The target is a Cu-Zn superoxide dismutase from Gammaproteobacteria.

Target sequence: MKMRIYLGLLTLLAGQLLRAEVLTVDLHNIDDRGVGTGLGSLTFSERSGGLLIQHELGRLPPGAHGFHLHENPSCDPGEKDGAVQPGWSAGNHYDPAKSDRHEGPQGTGHLGDLPILNVDEAGRAIGAVTAPRLKMSDLKGRAVIIHAGSDTYSDEPEKGGGGGARIACGVIQ

Starting nanobody, numbered sequentially along the chain: EVQLVESGGGLVQAGESLRLSCAASGSLSSFNAFGWYRQPPGKQREGVAAINNGDITYYAESVKGRFAISKANAKNTVYLQMNSLRPEDTAVYYCKVVGGSSAYWGQGTQVTVSS

The predicted pose of the binder on its target:
Amino acid sequence: MKMRIYLGLLTLLAGQLLRAEVLTVDLHNIDDRGVGTGLGSLTFSERSGGLLIQHELGRLPPGAHGFHLHENPSCDPGEKDGAVQPGWSAGNHYDPAKSDRHEGPQGTGHLGDLPILNVDEAGRAIGAVTAPRLKMSDLKGRAVIIHAGSDTYSDEPEKGGGGGARIACGVIQ
Amino acid sequence: EVQLVESGGGLVQAGESLRLSCAASGSLSSFNAFGWYRQPPGKQREGVAAINNGDITYYAESVKGRFAISKANAKNTVYLQMNSLRPEDTAVYYCKVVGGSSAYWGQGTQVTVSS
Repeated sequence: MKMRIYLGLLTLLAGQLLRAEVLTVDLHNIDDRGVGTGLGSLTFSERSGGLLIQHELGRLPPGAHGFHLHENPSCDPGEKDGAVQPGWSAGNHYDPAKSDRHEGPQGTGHLGDLPILNVDEAGRAIGAVTAPRLKMSDLKGRAVIIHAGSDTYSDEPEKGGGGGARIACGVIQ
Repeated sequence: EVQLVESGGGLVQAGESLRLSCAASGSLSSFNAFGWYRQPPGKQREGVAAINNGDITYYAESVKGRFAISKANAKNTVYLQMNSLRPEDTAVYYCKVVGGSSAYWGQGTQVTVSS
């Protein structure tokens, strides 16, 4: 009786190496008719201090802009109070904890509230911000939106930090 | 890293005016929005006025037409002009600035409006 070790162990070479994932999202102008021209891209990567969001965008109004992850993967307009609103189909700021508060990127409110996006006098936003509470796993199935106005990181005196109209959007797939 | 120093509070009679100032110190490169908040006695802090770096202003309904927020960029100072003060305006008033990923608060200045 011969001892035969059947070496039937199928070695699947699974890519078990943890590599830094990078996600790139293209942004577009939006208006009441829908998605318009491209503005450039965002690149997301995880860091020890949160999610790094590198941006290379152009053709935006100069100044500071509210910058948020929204709950739905749509940049389409929707109806609010009988009027068409750009990007309304994206829904509210991403808020999985259902906090119902707009408190900025380091608060206890919406998880989708990101650091203000700054646009230079040439209409370009080239740089990076870090979202300390956001993870790569939060991104899929959402939209990222740039607002016309800035952000006070508060619901008071103006709800949503005063950002107002949605002027740029990218779907995160 | 940013310190905010409020001044201009005090005791006034109803109908009088006060001007609050908020001077920021430390690094000045990051401010994008500015606001005044107040905490009435025994109540939660509430928003009063805000101004962004594009000079768009926002006001609580209770202060519209009476209060005016402004800023002097060269002095890195935010102001709150408070006219026609009422006893209900009695509170500790706080300055807030936001920049980058952070918000910064002052220590507050007391405003007391007697009837």

All structures and binding outcomes here are computed, not measured.

Problem: Tighter or looser binding after p.Asn32Thr, p.Ala50Asn and p.Gly100Ala in the nanobody?

Solution: Much looser, by prediction. In the starting binder, CDR1 Asn32 rests against target Ala64 and Ile116 and hydrogen-bonds to Asn118 and Ser150. CDR2 Ala50 meets target Pro157, and the backbone of CDR3 Gly100 bonds to target Tyr153. The mutant has no reliable placement, so no single substitution can be blamed.

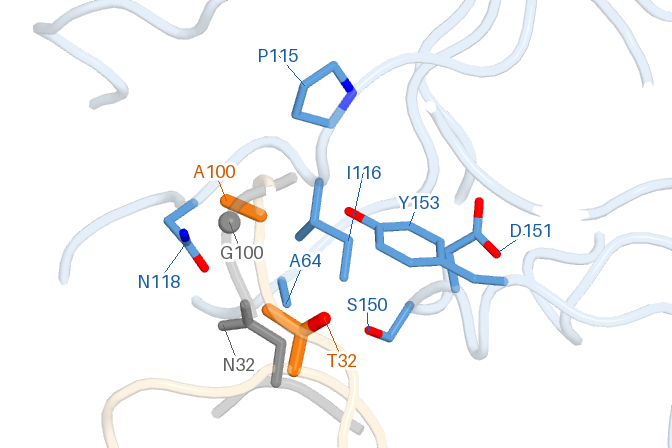
Binder p.Asn32Thr and p.Gly100Ala overlaid on the earlier pose near target Ile116, Asn118 and Tyr153, with old side chains gray, new ones orange and target residues blue. Each close-up shows one of several predicted models, with close polar atoms joined by dashes; the text goes by what most predictions agree on, which may be fewer bonds.

Problem: Would p.Ala50Leu, p.Gly100Leu and p.Ser102Asp give a better binder?

Solution: No, a far worse one is predicted, with no dependable pose. Leucine may crowd target Pro157, where the binder's small Ala50 fits, and it reduces backbone freedom at position 100. Aspartate adds charge where CDR3 Ser102 only grazes target Gln106 and Tyr153.

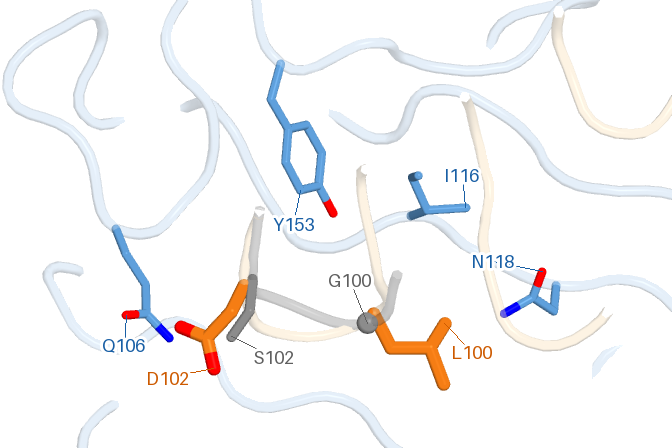
Binder p.Gly100Leu and p.Ser102Asp overlaid on the earlier pose near target Gln106, Ile116 and Tyr153.

Problem: Any binding penalty from p.Asn53Leu, p.Tyr59Gln and p.Ser101Gly?

Solution: Yes, a large predicted penalty, and the pose becomes uncertain. In the binder's CDR2, Asn53 and Tyr59 only brush target Ala64 and Pro157, respectively. Glycine removes the side chain of CDR3 Ser101, which leans on target Pro105, and may loosen the loop. These modest contacts do not readily explain so large a loss.

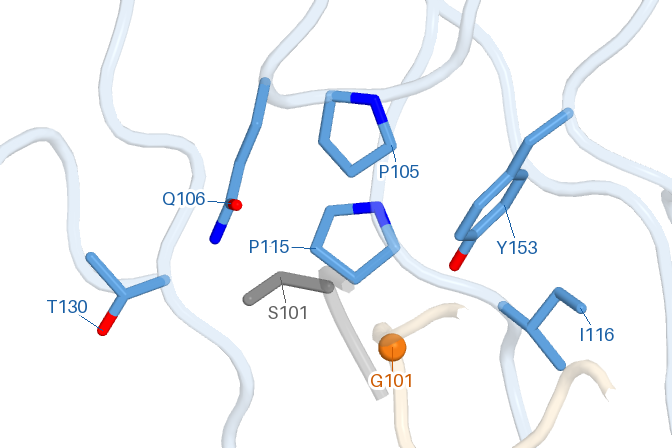
Binder p.Ser101Gly near target Pro105, Gln106 and Pro115.

Problem: Does binding tighten or loosen with p.Ile56Met and p.Val98Pro?

Solution: It loosens greatly in the model, which cannot settle on a pose. Binder Ile56 in CDR2 has no consistent target contact, whereas CDR3 Val98 sits against target Thr152 and Tyr153. Proline restricts the backbone and removes its amide hydrogen, so distortion of CDR3 is a plausible cause.

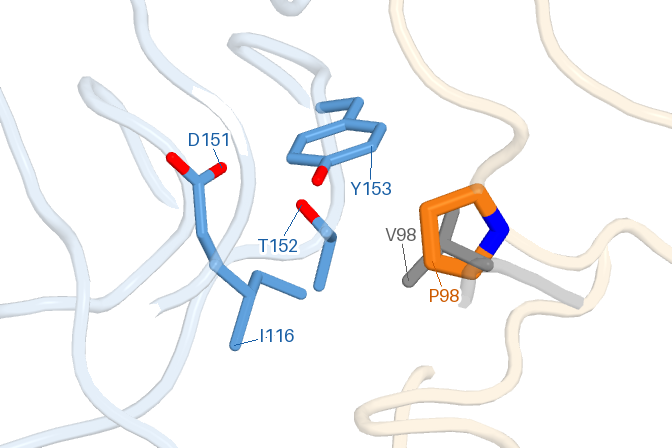
Binder p.Val98Pro overlaid on the earlier pose near target Thr152 and Tyr153.

Problem: Would ordering p.Tyr58Asn, p.Lys96Thr and p.Val98Ser get us a better binder?

Solution: No, the prediction is much worse, with no credible docking. The binder's CDR2 Tyr58 lies against target Glu158 and Gly162 and bonds to the Gly162 backbone. Its CDR3 Lys96 bonds to the backbone of target Thr152 and Tyr153. The shorter replacements probably cannot reach these partners, and serine gives up Val98's nonpolar surface.

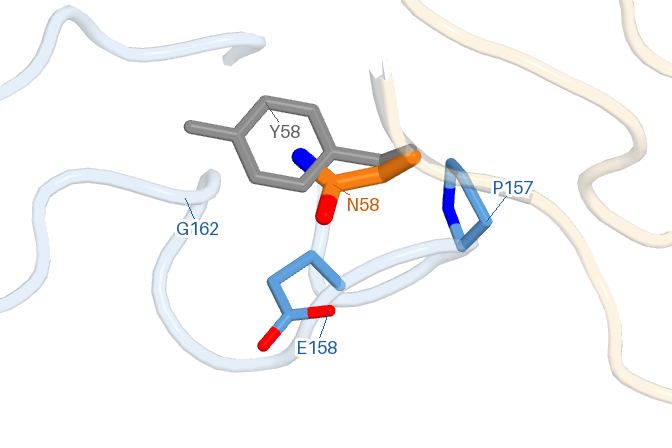
Binder p.Tyr58Asn overlaid on the earlier pose near target Pro157, Glu158 and Gly162.

Problem: Is there a binding cost to p.Lys96Leu and p.Val98Ile?

Solution: Yes, a heavy computed cost, and no trustworthy pose. Leucine's side chain cannot donate the hydrogen bonds that binder Lys96 makes to the target backbone. Isoleucine keeps valine's chemistry but adds bulk beside target Thr152 and Tyr153. Losing the amine seems the likelier cause, though neither substitution is tested alone.

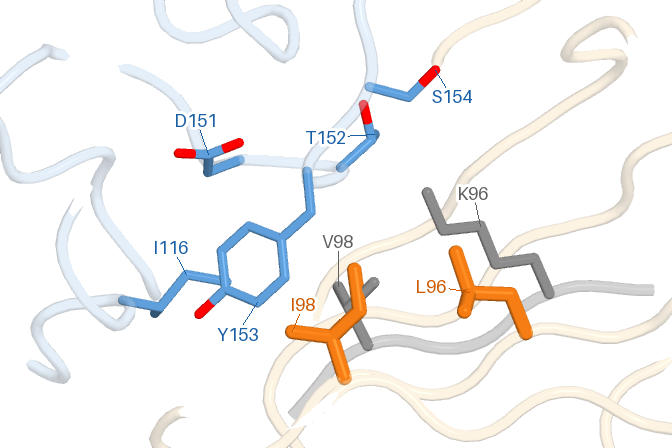
Binder p.Val98Ile and p.Lys96Leu near target Thr152, Tyr153 and Ser154.

Problem: Tighter or looser after p.Ala33His and p.Ser102Met?

Solution: Far looser, as modelled, and the placement is unreliable. The methyl group of binder Ala33 in CDR1 touches target Thr152, where a histidine ring may not fit. Methionine lengthens a binder side chain that has only glancing contacts.

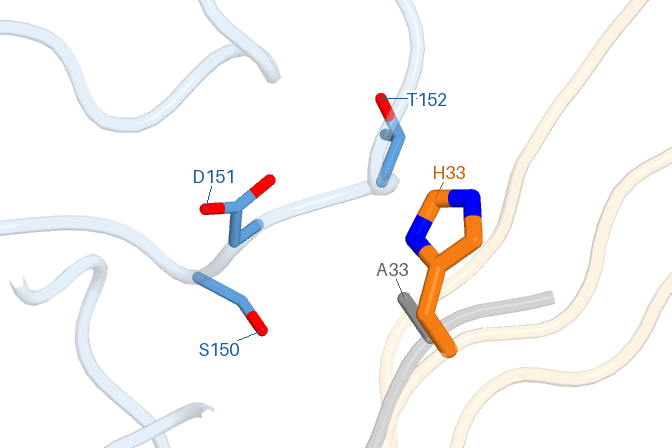
Binder p.Ala33His near target Ser150, Asp151 and Thr152.

Problem: Would p.Gly100Arg, p.Ser102Thr and p.Ala103Tyr make a better binder?

Solution: Yes, a better one is predicted, and all three are carried forward as the best design so far. Binder Arg100 keeps glycine's backbone bond to target Tyr153, adds a backbone-to-backbone bond with Ile116 and lies against Val129. Binder Tyr103 meets target Tyr153, where alanine had no lasting contact, while Thr102 remains peripheral. Elsewhere, the binder's Ser101 gains a backbone bond to target Gln106, and its framework Tyr37 loses packing against target Ser154. The longer CDR3 side chains probably help by covering more target surface, but the credit is shared.

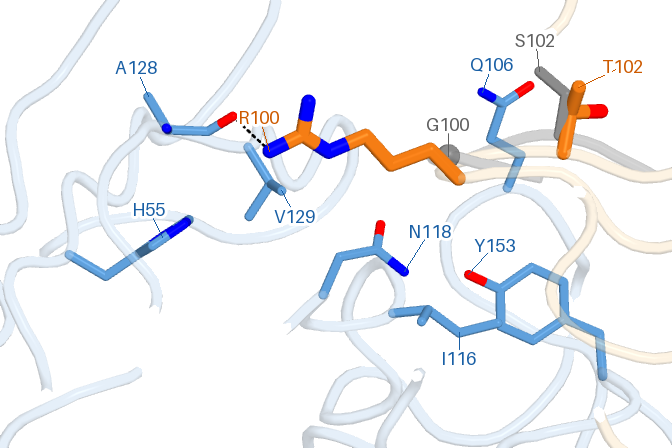
Binder p.Gly100Arg and p.Ser102Thr near target Gln106, Ile116, Val129 and Tyr153.

Problem: Any penalty from adding p.Asn52Phe and p.Val98Pro?

Solution: Yes, a steep one is predicted against the best design so far, with no convincing pose. Binder Asn52 in CDR2 only skims target Gly149 and Ser150, so it has little contact to lose. Proline again replaces Val98 beside target Thr152 and Tyr153, and its recurrence makes it the stronger suspect.

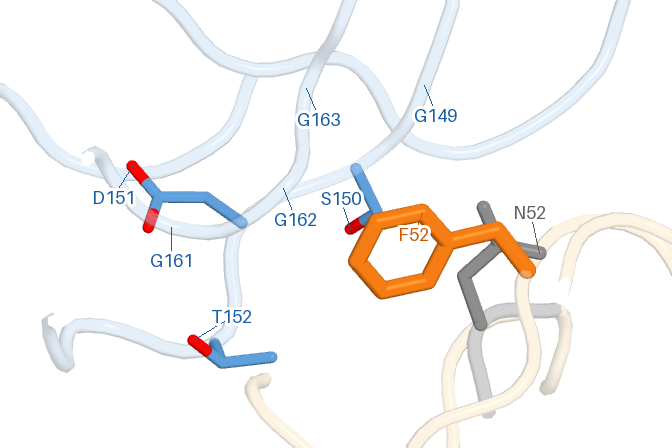
Binder p.Asn52Phe near target Gly149, Ser150, Thr152 and Gly162.

Problem: Do p.Ala33Asn and p.Asn52Phe tighten or loosen binding?

Solution: They loosen it sharply in the prediction, leaving the pose unresolved. Asparagine puts a larger, polar group where binder Ala33 meets target Thr152. Phenylalanine adds bulk along the same target loop, so crowding is possible, from either substitution or both.

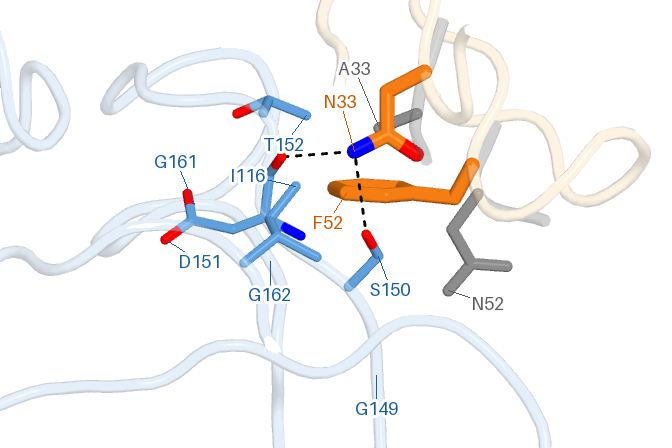
Binder p.Ala33Asn and p.Asn52Phe near target Gly149, Ser150 and Thr152.

Problem: Would an order for p.Ala50Ile, p.Tyr58Leu and p.Gly99Ser bring a better binder?

Solution: No, a much worse one is expected, and its placement is doubtful. Branched isoleucine may be too large against target Pro157. Leucine lacks the ring and hydroxyl that binder Tyr58 offers target Glu158 and Gly162. Serine adds a side chain where CDR3 Gly99 passes lightly by target Ile116 and Tyr153.

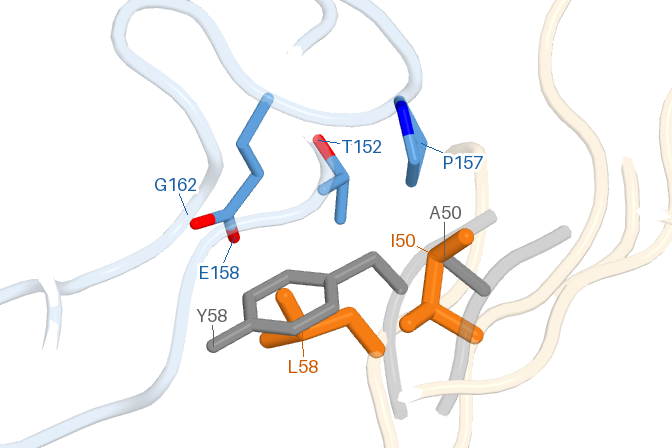
Binder p.Tyr58Leu and p.Ala50Ile near target Pro157, Glu158 and Gly162.

Problem: Does binding pay a price for p.Val98Leu, p.Arg100Ala and p.Ser101Asn?

Solution: Yes, a large modelled price, with no well-defined pose. Alanine lacks the reach of binder Arg100 toward target Val129, and leucine reshapes the contact with target Thr152 and Tyr153. Binder Ser101, by now bonded to target Gln106 and resting on Pro115, changes too, so the causes cannot be separated.

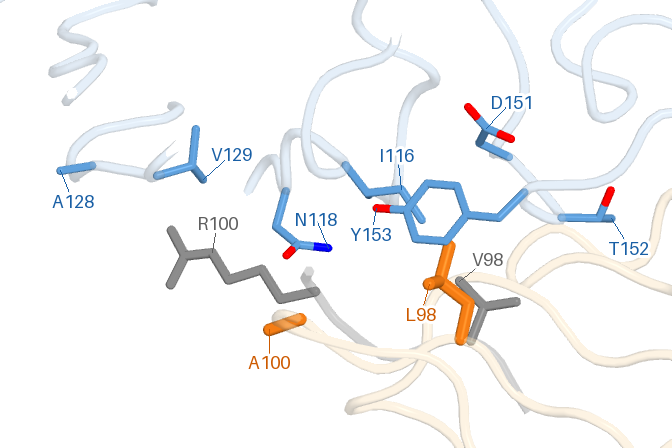
Binder p.Arg100Ala and p.Val98Leu overlaid on the earlier pose near target Ile116, Val129, Thr152 and Tyr153.

Problem: Tighter or looser with p.Asn52Phe and p.Ser101Asn?

Solution: Much tighter, by prediction, and this becomes the best design so far, with both substitutions kept. Where asparagine made only faint contact, binder Phe52 spreads across target Gly149, Ser150, Asp151, Thr152 and Gly162. A flat ring suits such a patch, since glycines leave their backbone exposed. Binder Asn101 trades serine's bond to target Gln106 and packing on Pro115 for light touches, while binder Tyr37 gains packing against target Ser154 and Glu156.

The contacts point to Phe52, although it is never tested alone. Both substitutions also appear in mutants that fare badly, which suggests that their companions there do the harm, or that these two need each other.

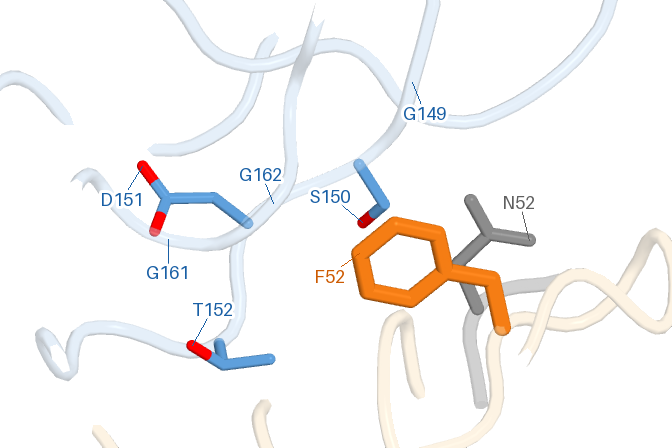
Binder p.Asn52Phe near target Gly149, Ser150, Asp151, Thr152 and Gly162.

Problem: Would p.Ala33Ser, p.Tyr58Asn and p.Lys96Ile improve on the best design so far?

Solution: No, they give a far worse predicted binder with no secure pose. Serine adds a hydroxyl against target Thr152. Isoleucine cannot replace binder Lys96's bond to that residue's backbone, and asparagine probably falls short of target Glu158 and Gly162. Any of these could contribute.

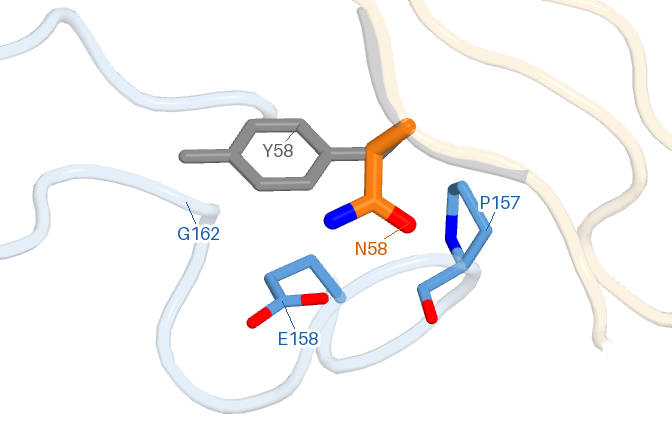
Binder p.Tyr58Asn overlaid on the earlier pose near target Pro157, Glu158 and Gly162.

Problem: Any binding penalty from p.Asn32Asp and p.Tyr58Phe?

Solution: Yes, a large computed penalty, and the binder adopts a different pose. Binder Asp32 forms a salt bridge with target Lys135, replacing asparagine's contacts with Ala64, Ile116 and Ser150. Binder Phe58 lies against target Gln106 and Pro132, away from Glu158 and Gly162. The added charge or the missing hydroxyl may disfavor the earlier pose, and the new contacts do not appear to compensate.

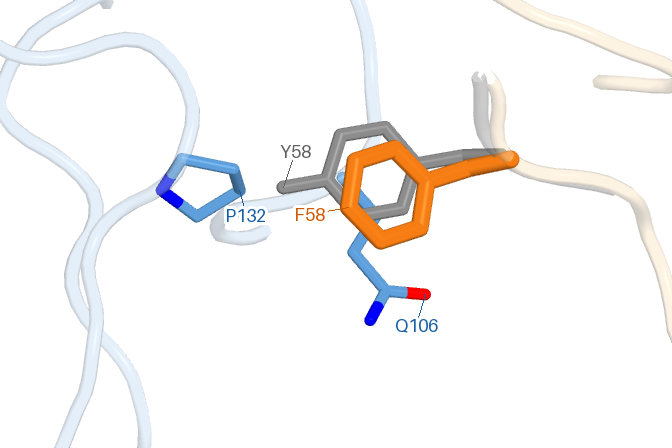
Binder p.Tyr58Phe near target Gln106 and Pro132, with the old binder overlaid on the new pose.

The best design overall carries p.Asn52Phe, p.Gly100Arg, p.Ser101Asn, p.Ser102Thr and p.Ala103Tyr. It is predicted to bind far better than the starting nanobody, with a confidently modelled interface.

Final sequence: EVQLVESGGGLVQAGESLRLSCAASGSLSSFNAFGWYRQPPGKQREGVAAIFNGDITYYAESVKGRFAISKANAKNTVYLQMNSLRPEDTAVYYCKVVGRNTYYWGQGTQVTVSS

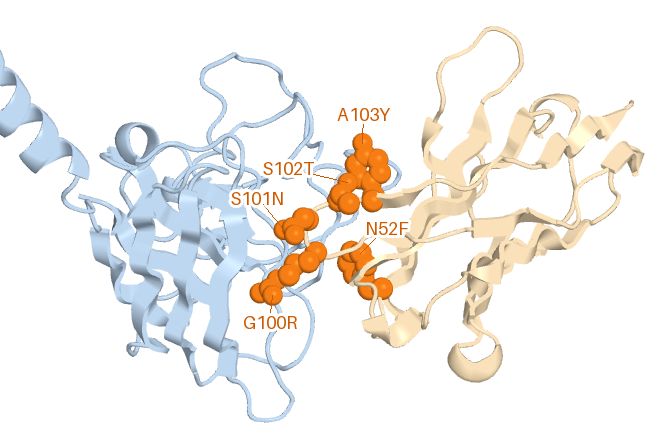
The final complex, with the target pale blue, the binder pale orange and side chains that differ from the start shown as orange spheres.

The predictions favor a binder that covers the target loop from Gly149 to Gly162 and reaches across to Ile116 and Val129. On the binder, they favor aromatic rings at 52, over the target's Gly149 to Thr152 stretch, and at 103, against target Tyr153. They also favor a long arginine at 100, reaching target Val129. Hydrogen bonds to the target backbone come from binder Tyr37, Tyr58, Lys96 and Arg100, with Asn32 and framework Gly47 adding polar contacts. Binder Ala33, Ala50 and Val98 supply compact nonpolar surfaces against target Thr152, Pro157 and Tyr153.

The predictions argue against enlarging those compact residues, placing proline at 98, removing the Lys96 amine or Tyr58 hydroxyl, and adding negative charge at 32. Every mutant combines substitutions, so each of these preferences remains an inference.